# Substitutions in a nanobody modelled against holo-[acyl-carrier-protein] synthase

The target was holo-[acyl-carrier-protein] synthase from Leptospira interrogans serogroup Icterohaemorrhagiae serovar copenhageni. The site was mostly helical, bordered by strands and a loop, and mixed charged with hydrophobic side chains.

Target sequence: MKISVGNDIVENSRIRDLLEKHGDRFLKRVFSESEREYCSNRKDPIPHLSGRFCVKEAFIKAIEPGDHVILDMREIELFGKEFGKKELVLHGKSKELFLTKGYSGCSVSISHAENYSTAVVVLYKE

Starting nanobody: QVQLQESGGGLVQAGGSLRLSCAASGSTISGAPMGWYRQAPGKQRELVAHSIRAYLIFYADSVKGRFTISRDNAKNTVYLQMNSLKPEDTAVYYCNAEVSLSPSRTQDYWGQGTQVTVSS

Predicted complex (target, then binder):
């Protein structure tokens, strides 16, 4: 079994700043419709947006797309209910790259604190 | 401490092009969000271009399609390529870096600005 790991951490306030500066353009550029709907239903959407931003960054670090490949962050989607198991769902070119590189599965973990969010993505073959 | 120095401003005729540079010293700007702001006389400073990552970039509507932000991490420098310049682009242009000093603190650093004047 071969494993590739990516992680990311971000200040929740920096995501709040991006939302204040760019509004809906930021949300629609980075998050899928499903992710935006999930986060908008939270009392405070910022930690949830931050965590999903970290998932996308962690995946990009783990997949190592190469110098000339730009992935759409909306294709790297965290799916699941608030208190249930969450899964990483890939679409489009992100899914194609995952398969082309021979990965058979992935795992994701996300954590929130008051000021920070973090995520780990593990990709595995065989 | 991070220091930012803008260069490349000047006088240009409408329709022309300029390339602004912002060289950073004291710390790497690799991975730090970078921005270009401008302020015309009597107006508030406005965000022109904001690069969170090489693949996550936002532009003000007034410059979209004409201006391009880019980075050269090896030179610790960020650029603003300004094409099809208009008199309305006349302003002092400032470079900004959002540098994380610790997990709990991110600090904004600003250059001193470079004048861009677009004549009709």
């Amino acid at each position: 079994m071969k494993i590739s790991v990516g992680n990311d951490i971000v200040e929740n306030s920096r995501i709040r700043d991006l939302l204040e500066k760019h509004g809906d353009r930021f949300l629609k550029r980075v998050f899928s419709e499903s992710e935006r709907e999930y986060c908008s239903n939270r009392k405070d959407p910022i930690p949830h947006l931050s965590g999903r931003f970290c998932v996308k960054e962690a995946f990009i670090k783990a997949i190592e797309p190469g110098d000339h490949v730009i992935l759409d962050m909306r294709e790297i989607e965290l799916f699941g209910k608030e208190f249930g198991k969450k899964e990483l769902v890939l679409h489009g070119k992100s899914k194609e790259l995952f398969l082309t590189k021979g990965y058979s599965g992935c795992s994701v973990s996300i954590s929130h604190a008051e000021n920070y969010s973090t995520a780990v993505v593990v990709l595995y073959k065989e | 401490q991070v220091q930012l120095q803008e260069s490349g401003g000047g006088l240009v005729q409408a329709g022309g092009s300029l390339r602004l540079s912002c060289a950073a010293s004291g710390s790497t700007i690799s991975g730090a969000p970078m921005g270009w702001y401008r302020q015309a006389p009597g107006k508030q400073r406005e965000l022109v271009a904001h690069s969170i990552r090489a693949y996550l970039i936002f532009y003000a509507d007034s410059v979209k399609g004409r201006f391009t932000i880019s980075r050269d991490n090896a030179k610790n420098t960020v650029y603003l390529q300004m094409n099809s310049l208009k008199p309305e682009d006349t302003a002092v242009y400032y470079c900004n870096a959002e540098v994380s000093l610790s997990p709990s603190r991110t600090q904004d650093y600003w250059g001193q600005g470079t004048q861009v004047t677009v004549s009709s």

All structures and effects of substitutions were inferred by computation, and none was measured. Each design was built on and compared with the incumbent, the best design so far. Nanobody numbering is sequential along the chain.

## The CDR3 edge

The first design changed arginine 105 to lysine and threonine 106 to alanine. Arg105 had made a backbone hydrogen bond to target Glu11, while Thr106 hydrogen-bonded to that glutamate and rested against target Arg14. Relative to the incumbent, predicted binding was about unchanged. Neither new residue kept a steady contact, although binder Tyr37 gained a hydrogen bond to target Lys21. The lost contacts seemed dispensable or compensated, and the starting design stayed.

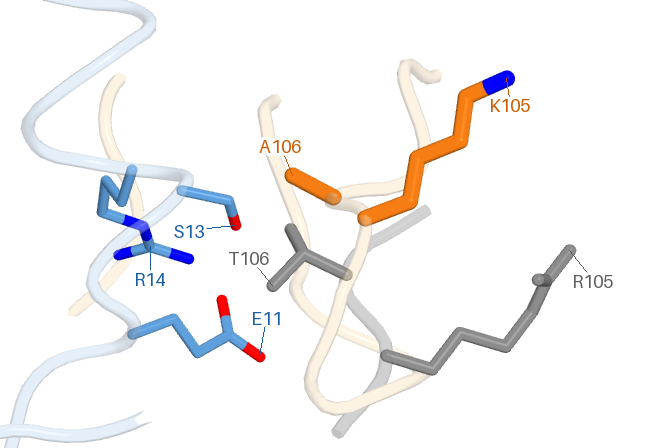
Arginine 105 to lysine and threonine 106 to alanine, with old side chains gray, new ones orange, and target Glu11, Ser13 and Arg14 blue. Dashes in these pictures mark polar contacts in a single prediction; the text counts only contacts that most of the models share.

## CDR2 and the target's helices

Next came arginine 53 to glycine, at a residue that had formed a salt bridge with target Glu57. The outcome was a large predicted loss of binding. No reliable binding arrangement emerged, probably because glycine removed the charge pairing and loosened the loop.

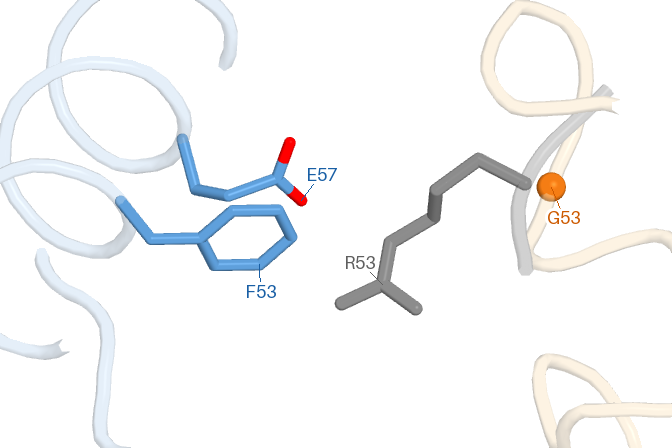
Arginine 53 to glycine, overlaid beside target Phe53 and Glu57.

Changing phenylalanine 58 to asparagine replaced a ring that had nestled among target His22, Arg25, Phe26 and Arg29. This rendered the modelled binder far less sticky, with no dependable placement on the target. A small amide presumably could not cover the aromatic rings and arginine stems lining this patch.

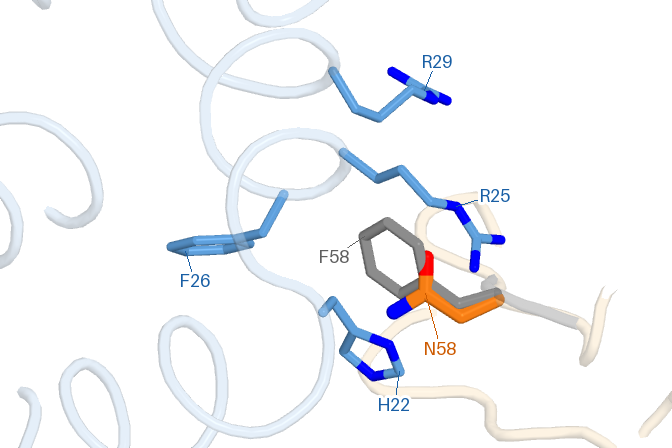
Phenylalanine 58 to asparagine, overlaid among target His22, Arg25, Phe26 and Arg29.

## CDR1 and the CDR3 tip

Another design paired threonine 28 to asparagine with proline 103 to serine. Thr28, in CDR1, had no steady target contact, whereas Pro103 lay against target Tyr116 and made a backbone hydrogen bond to it. Put simply, the pair was predicted to make the binder stick more tightly. Neither new residue touched the target consistently, so the contacts did not explain the gain, and neither substitution could be credited alone. Both were carried forward in the new incumbent.

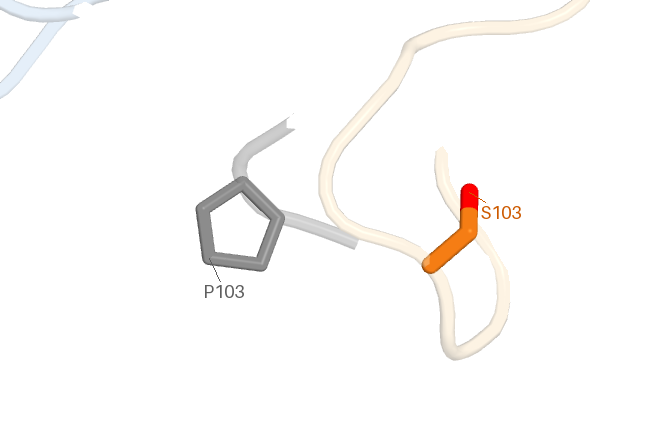
Proline 103 to serine, with the earlier binder overlaid and no target residue near enough to draw.

## The hydrophobic face and its neighbors

Leucine 56 to phenylalanine was examined at a CDR2 position tucked against target Arg29, Val30 and Phe53. Predicted binding was greatly diminished. The variant found no convincing fit, suggesting that this recess was too snug for a rigid ring.

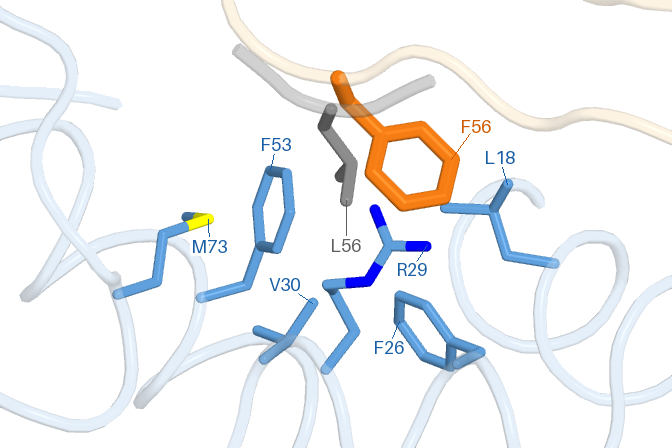
Leucine 56 to phenylalanine, overlaid near target Arg29, Val30 and Phe53.

Isoleucine 52 to valine came with serine 104 to glycine. Ile52 had leaned on target Leu18, and Ser104 had only grazed target Glu11. With both substitutions, affinity was expected to stay put. Val52 still reached Leu18, and Gly104 made a backbone hydrogen bond to target Tyr116. Binder Arg53 gained contact with target Phe53, while binder Phe58 lost contact with target Arg29. The smaller side chains appeared tolerable, but were not kept.

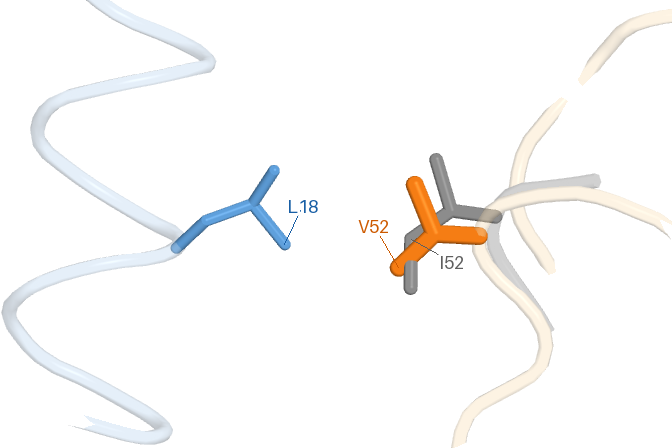
Isoleucine 52 to valine beside target Leu18.

The following design changed isoleucine 52 to leucine, again at the contact with target Leu18. Against the incumbent, computed binding deteriorated sharply. Leu52 touched both Leu18 and target Phe53, while binder Thr106 lost its hydrogen bond to target Glu11. Isoleucine and valine both branch next to the backbone and leucine does not, so shape may have mattered more than added contact.

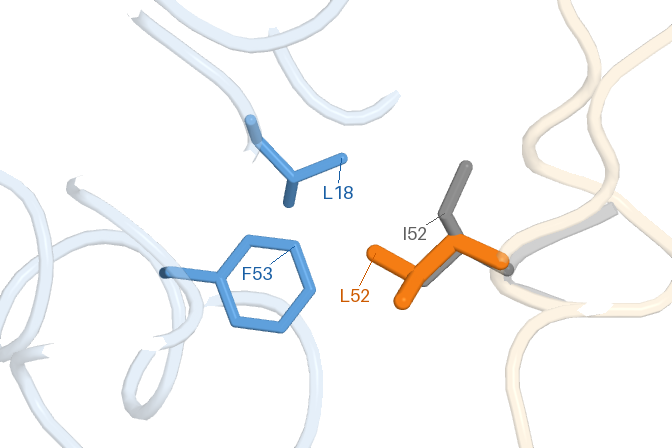
Isoleucine 52 to leucine beside target Leu18 and Phe53.

In CDR1, proline 33 to alanine altered a residue that had rested on target Arg14. The predicted result was a loss of binding. Ala33 merely brushed the arginine, so proline's ring had probably supplied useful surface, loop stiffness or both.

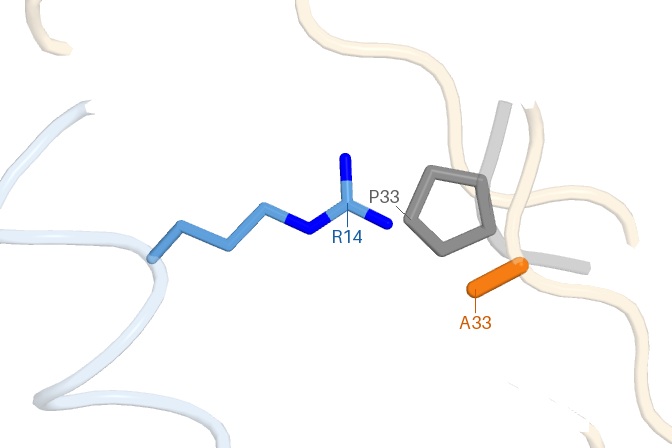
Proline 33 to alanine beside target Arg14.

Tyrosine 55 to valine was combined with serine 104 to tyrosine. Tyr55 had hydrogen-bonded to target Glu57 and pressed against it and target Ile60, Ile70 and Met73; Ser104 scarcely met target Glu11. The pair left the binder much less sticky in the prediction, and its position on the target was uncertain. Losing Tyr55's ring and hydroxyl was a plausible cause, though added bulk at 104 could also have contributed.

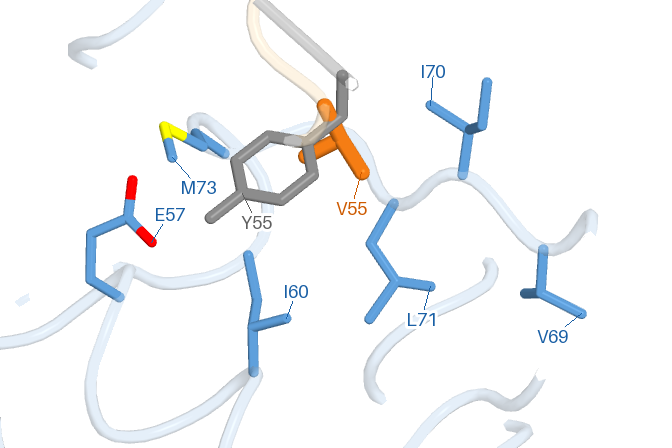
Tyrosine 55 to valine near target Glu57, Ile60, Ile70 and Met73.

## The patch around target Phe26

Phenylalanine 58 to asparagine was then tried in the current incumbent, where the ring contacted target His22, Phe26 and Arg29. In short, the binder was predicted to stick far less tightly. Again no credible complex formed, so the substitutions at 28 and 103 had apparently not relieved the need for this ring.

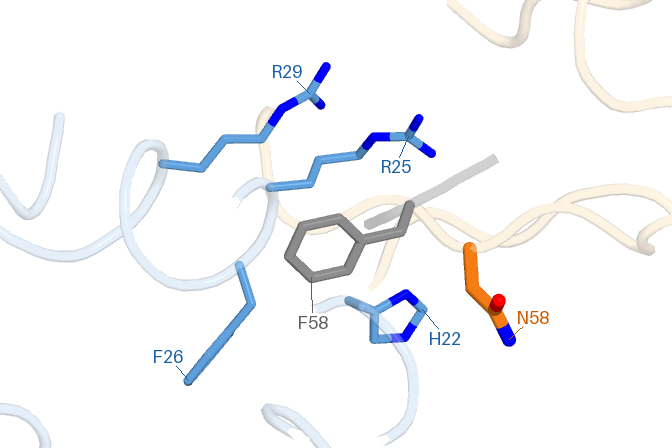
Phenylalanine 58 to asparagine among target His22, Arg25, Phe26 and Arg29.

Phenylalanine 58 to aspartate put a negative charge in place of the same ring. Modelled binding was severely reduced, without a trustworthy docking arrangement. Although target Arg25 and Arg29 lay nearby, opposite charge seemed no replacement for broad nonpolar contact.

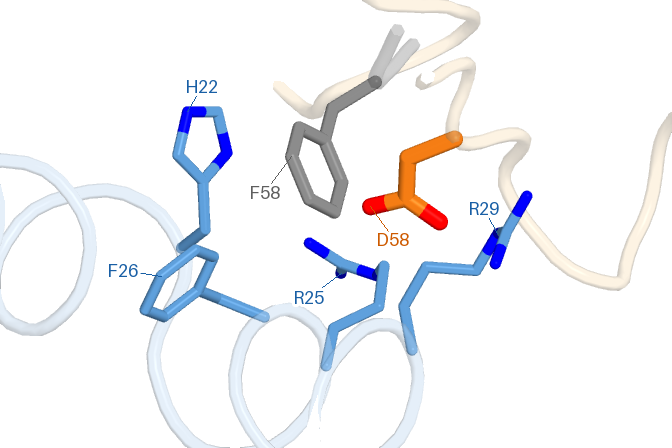
Phenylalanine 58 to aspartate among target His22, Arg25, Phe26 and Arg29.

## Contacts along CDR3 and CDR2

Valine 99 to threonine altered a CDR3 residue with no steady target contact. With this substitution, affinity was expected to increase greatly. Thr99 made both backbone and side-chain hydrogen bonds with target Arg14. Binder Ser100 gained a backbone hydrogen bond to that arginine, Leu101 paired its backbone with that of target Glu11, and binder His50 settled against target Lys21.

Some contacts disappeared: the salt bridges from binder Asp61 to target Arg25 and binder Glu98 to target Lys21, and the hydrogen bond from binder Thr106 to target Glu11. Threonine keeps valine's shape but adds a hydroxyl, which probably helped reseat the loop around Arg14. This design became the incumbent.

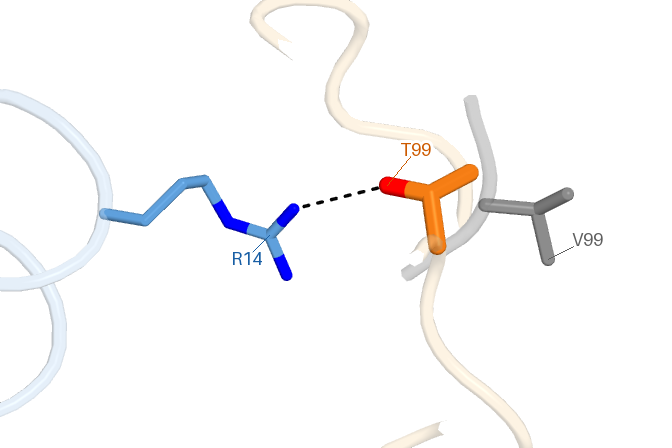
Valine 99 to threonine beside target Arg14.

Phenylalanine 58 to glycine removed the side chain lying against target His22, Arg25, Phe26 and Arg29. Compared with the new incumbent, predicted binding fell steeply. No reliable fit remained, suggesting that the reseated CDR3 could not make up for the emptied patch.

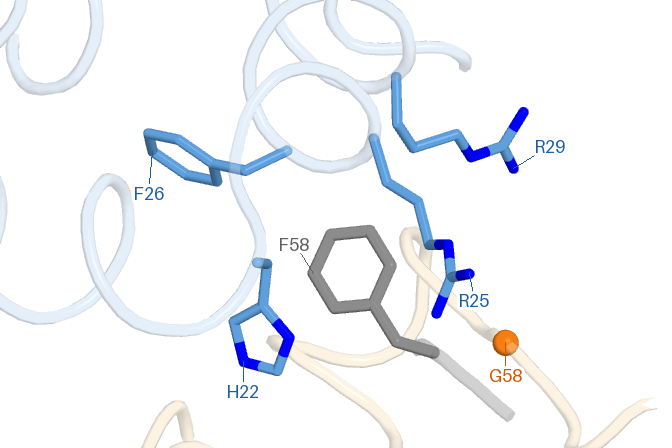
Phenylalanine 58 to glycine among target His22, Arg25, Phe26 and Arg29.

Leucine 101 to methionine accompanied serine 104 to asparagine. Besides its backbone bond to target Glu11, Leu101 had contacted target Val10, Arg14 and Phe53, while Ser104 lay against Glu11. The outcome was no real change in predicted binding. Met101 preserved leucine's contacts and added target Leu18, and Asn104 hydrogen-bonded to target Ser13. One flexible hydrophobic chain apparently served much like another, and the incumbent stayed.

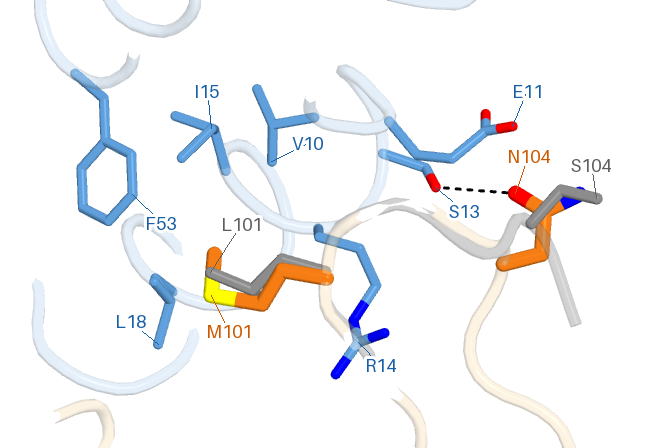
Leucine 101 to methionine and serine 104 to asparagine near target Val10, Glu11, Ser13, Arg14, Leu18 and Phe53.

Arginine 105 to tryptophan replaced a residue that by now only skimmed target Arg14. It made the modelled binder far less sticky. Trp105 had no lasting target contact, and binder Leu56 lost its contact with target Arg29. These small differences did not account for the drop, though the bulky ring may have disturbed the loop.

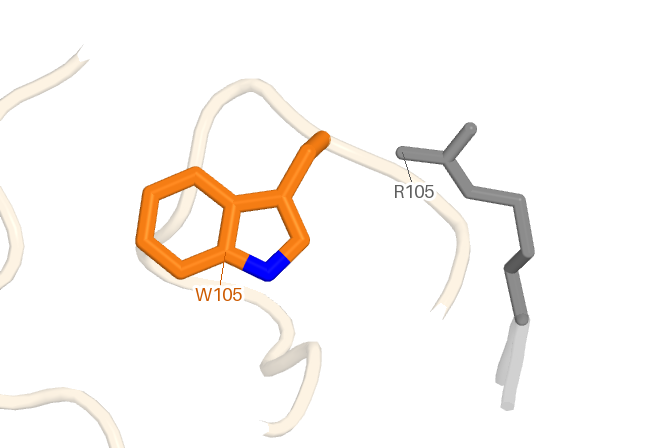
Arginine 105 to tryptophan, with the earlier binder overlaid and no target residue near enough to draw.

Phenylalanine 58 to leucine was joined by arginine 105 to serine. Phe58 had spanned target His22, Arg25, Phe26 and Arg29, while Arg105 hardly reached target Arg14. Together, they were predicted to loosen the binder's grip considerably. Leu58 kept these neighbors except Arg25, Ser105 stayed marginal, and binder Glu98 regained its salt bridge to target Lys21. Losing the ring would fit the other results at 58, but its effect was not isolated here.

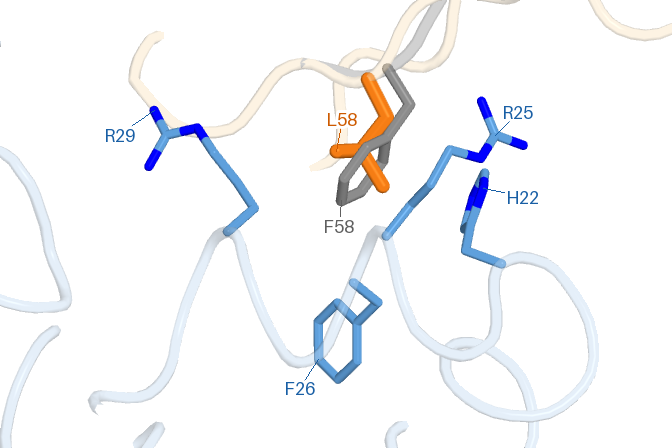
Phenylalanine 58 to leucine among target His22, Arg25, Phe26 and Arg29.

Tyrosine 59 to arginine was examined with serine 104 to arginine. Tyr59 had made a backbone hydrogen bond to target Arg25, and Ser104 had rested on target Glu11. Computed binding was strongly diminished. Arg59 kept the backbone bond, and Arg104 lay against Glu11, adding a salt bridge and a backbone hydrogen bond. The contacts left the loss unexplained, although extra positive charge may have suited this arginine-rich surface poorly.

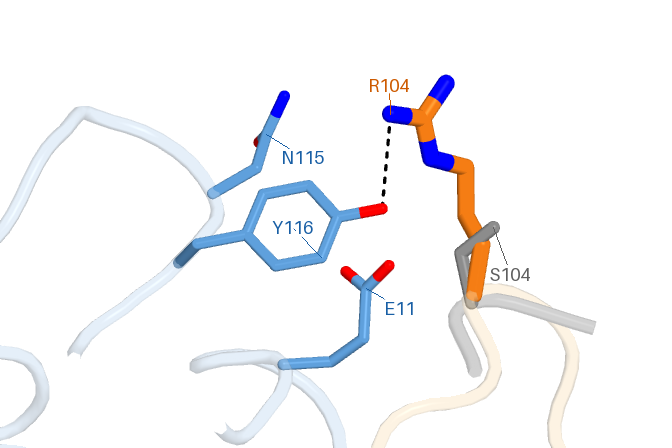
Serine 104 to arginine near target Glu11, Asn115 and Tyr116.

## What this target wants from a binder

The best design carried threonine 28 to asparagine, valine 99 to threonine and proline 103 to serine. It had a confidently modelled interface and was predicted to bind far better than the start.

Final nanobody: QVQLQESGGGLVQAGGSLRLSCAASGSNISGAPMGWYRQAPGKQRELVAHSIRAYLIFYADSVKGRFTISRDNAKNTVYLQMNSLKPEDTAVYYCNAETSLSSSRTQDYWGQGTQVTVSS

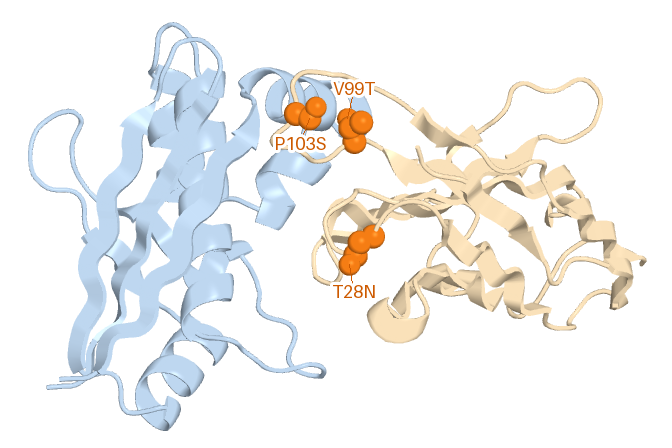
The final complex, with the target pale blue, the binder pale orange and the substituted side chains as orange spheres.

In the binder's CDR2, the predictions favored phenylalanine at 58 against the target's Phe26 patch, arginine at 53 facing target Glu57, leucine at 56, and isoleucine or valine at 52. Tyrosine at 55, with its hydrogen bond and hydrophobic contacts, also looked worth keeping. In CDR3, they favored threonine's hydroxyl at 99 for target Arg14 and leucine or methionine at 101. Proline at 33 was preferred to alanine, while Asn28 and Ser103 were supported only as a pair.

The predictions argued against small or polar residues at 58, glycine at 53, phenylalanine at 56, leucine at 52 and tryptophan at 105. Large side chains at 104 were suspect, though tested only in combination. An added contact or salt bridge did not by itself mean better predicted binding.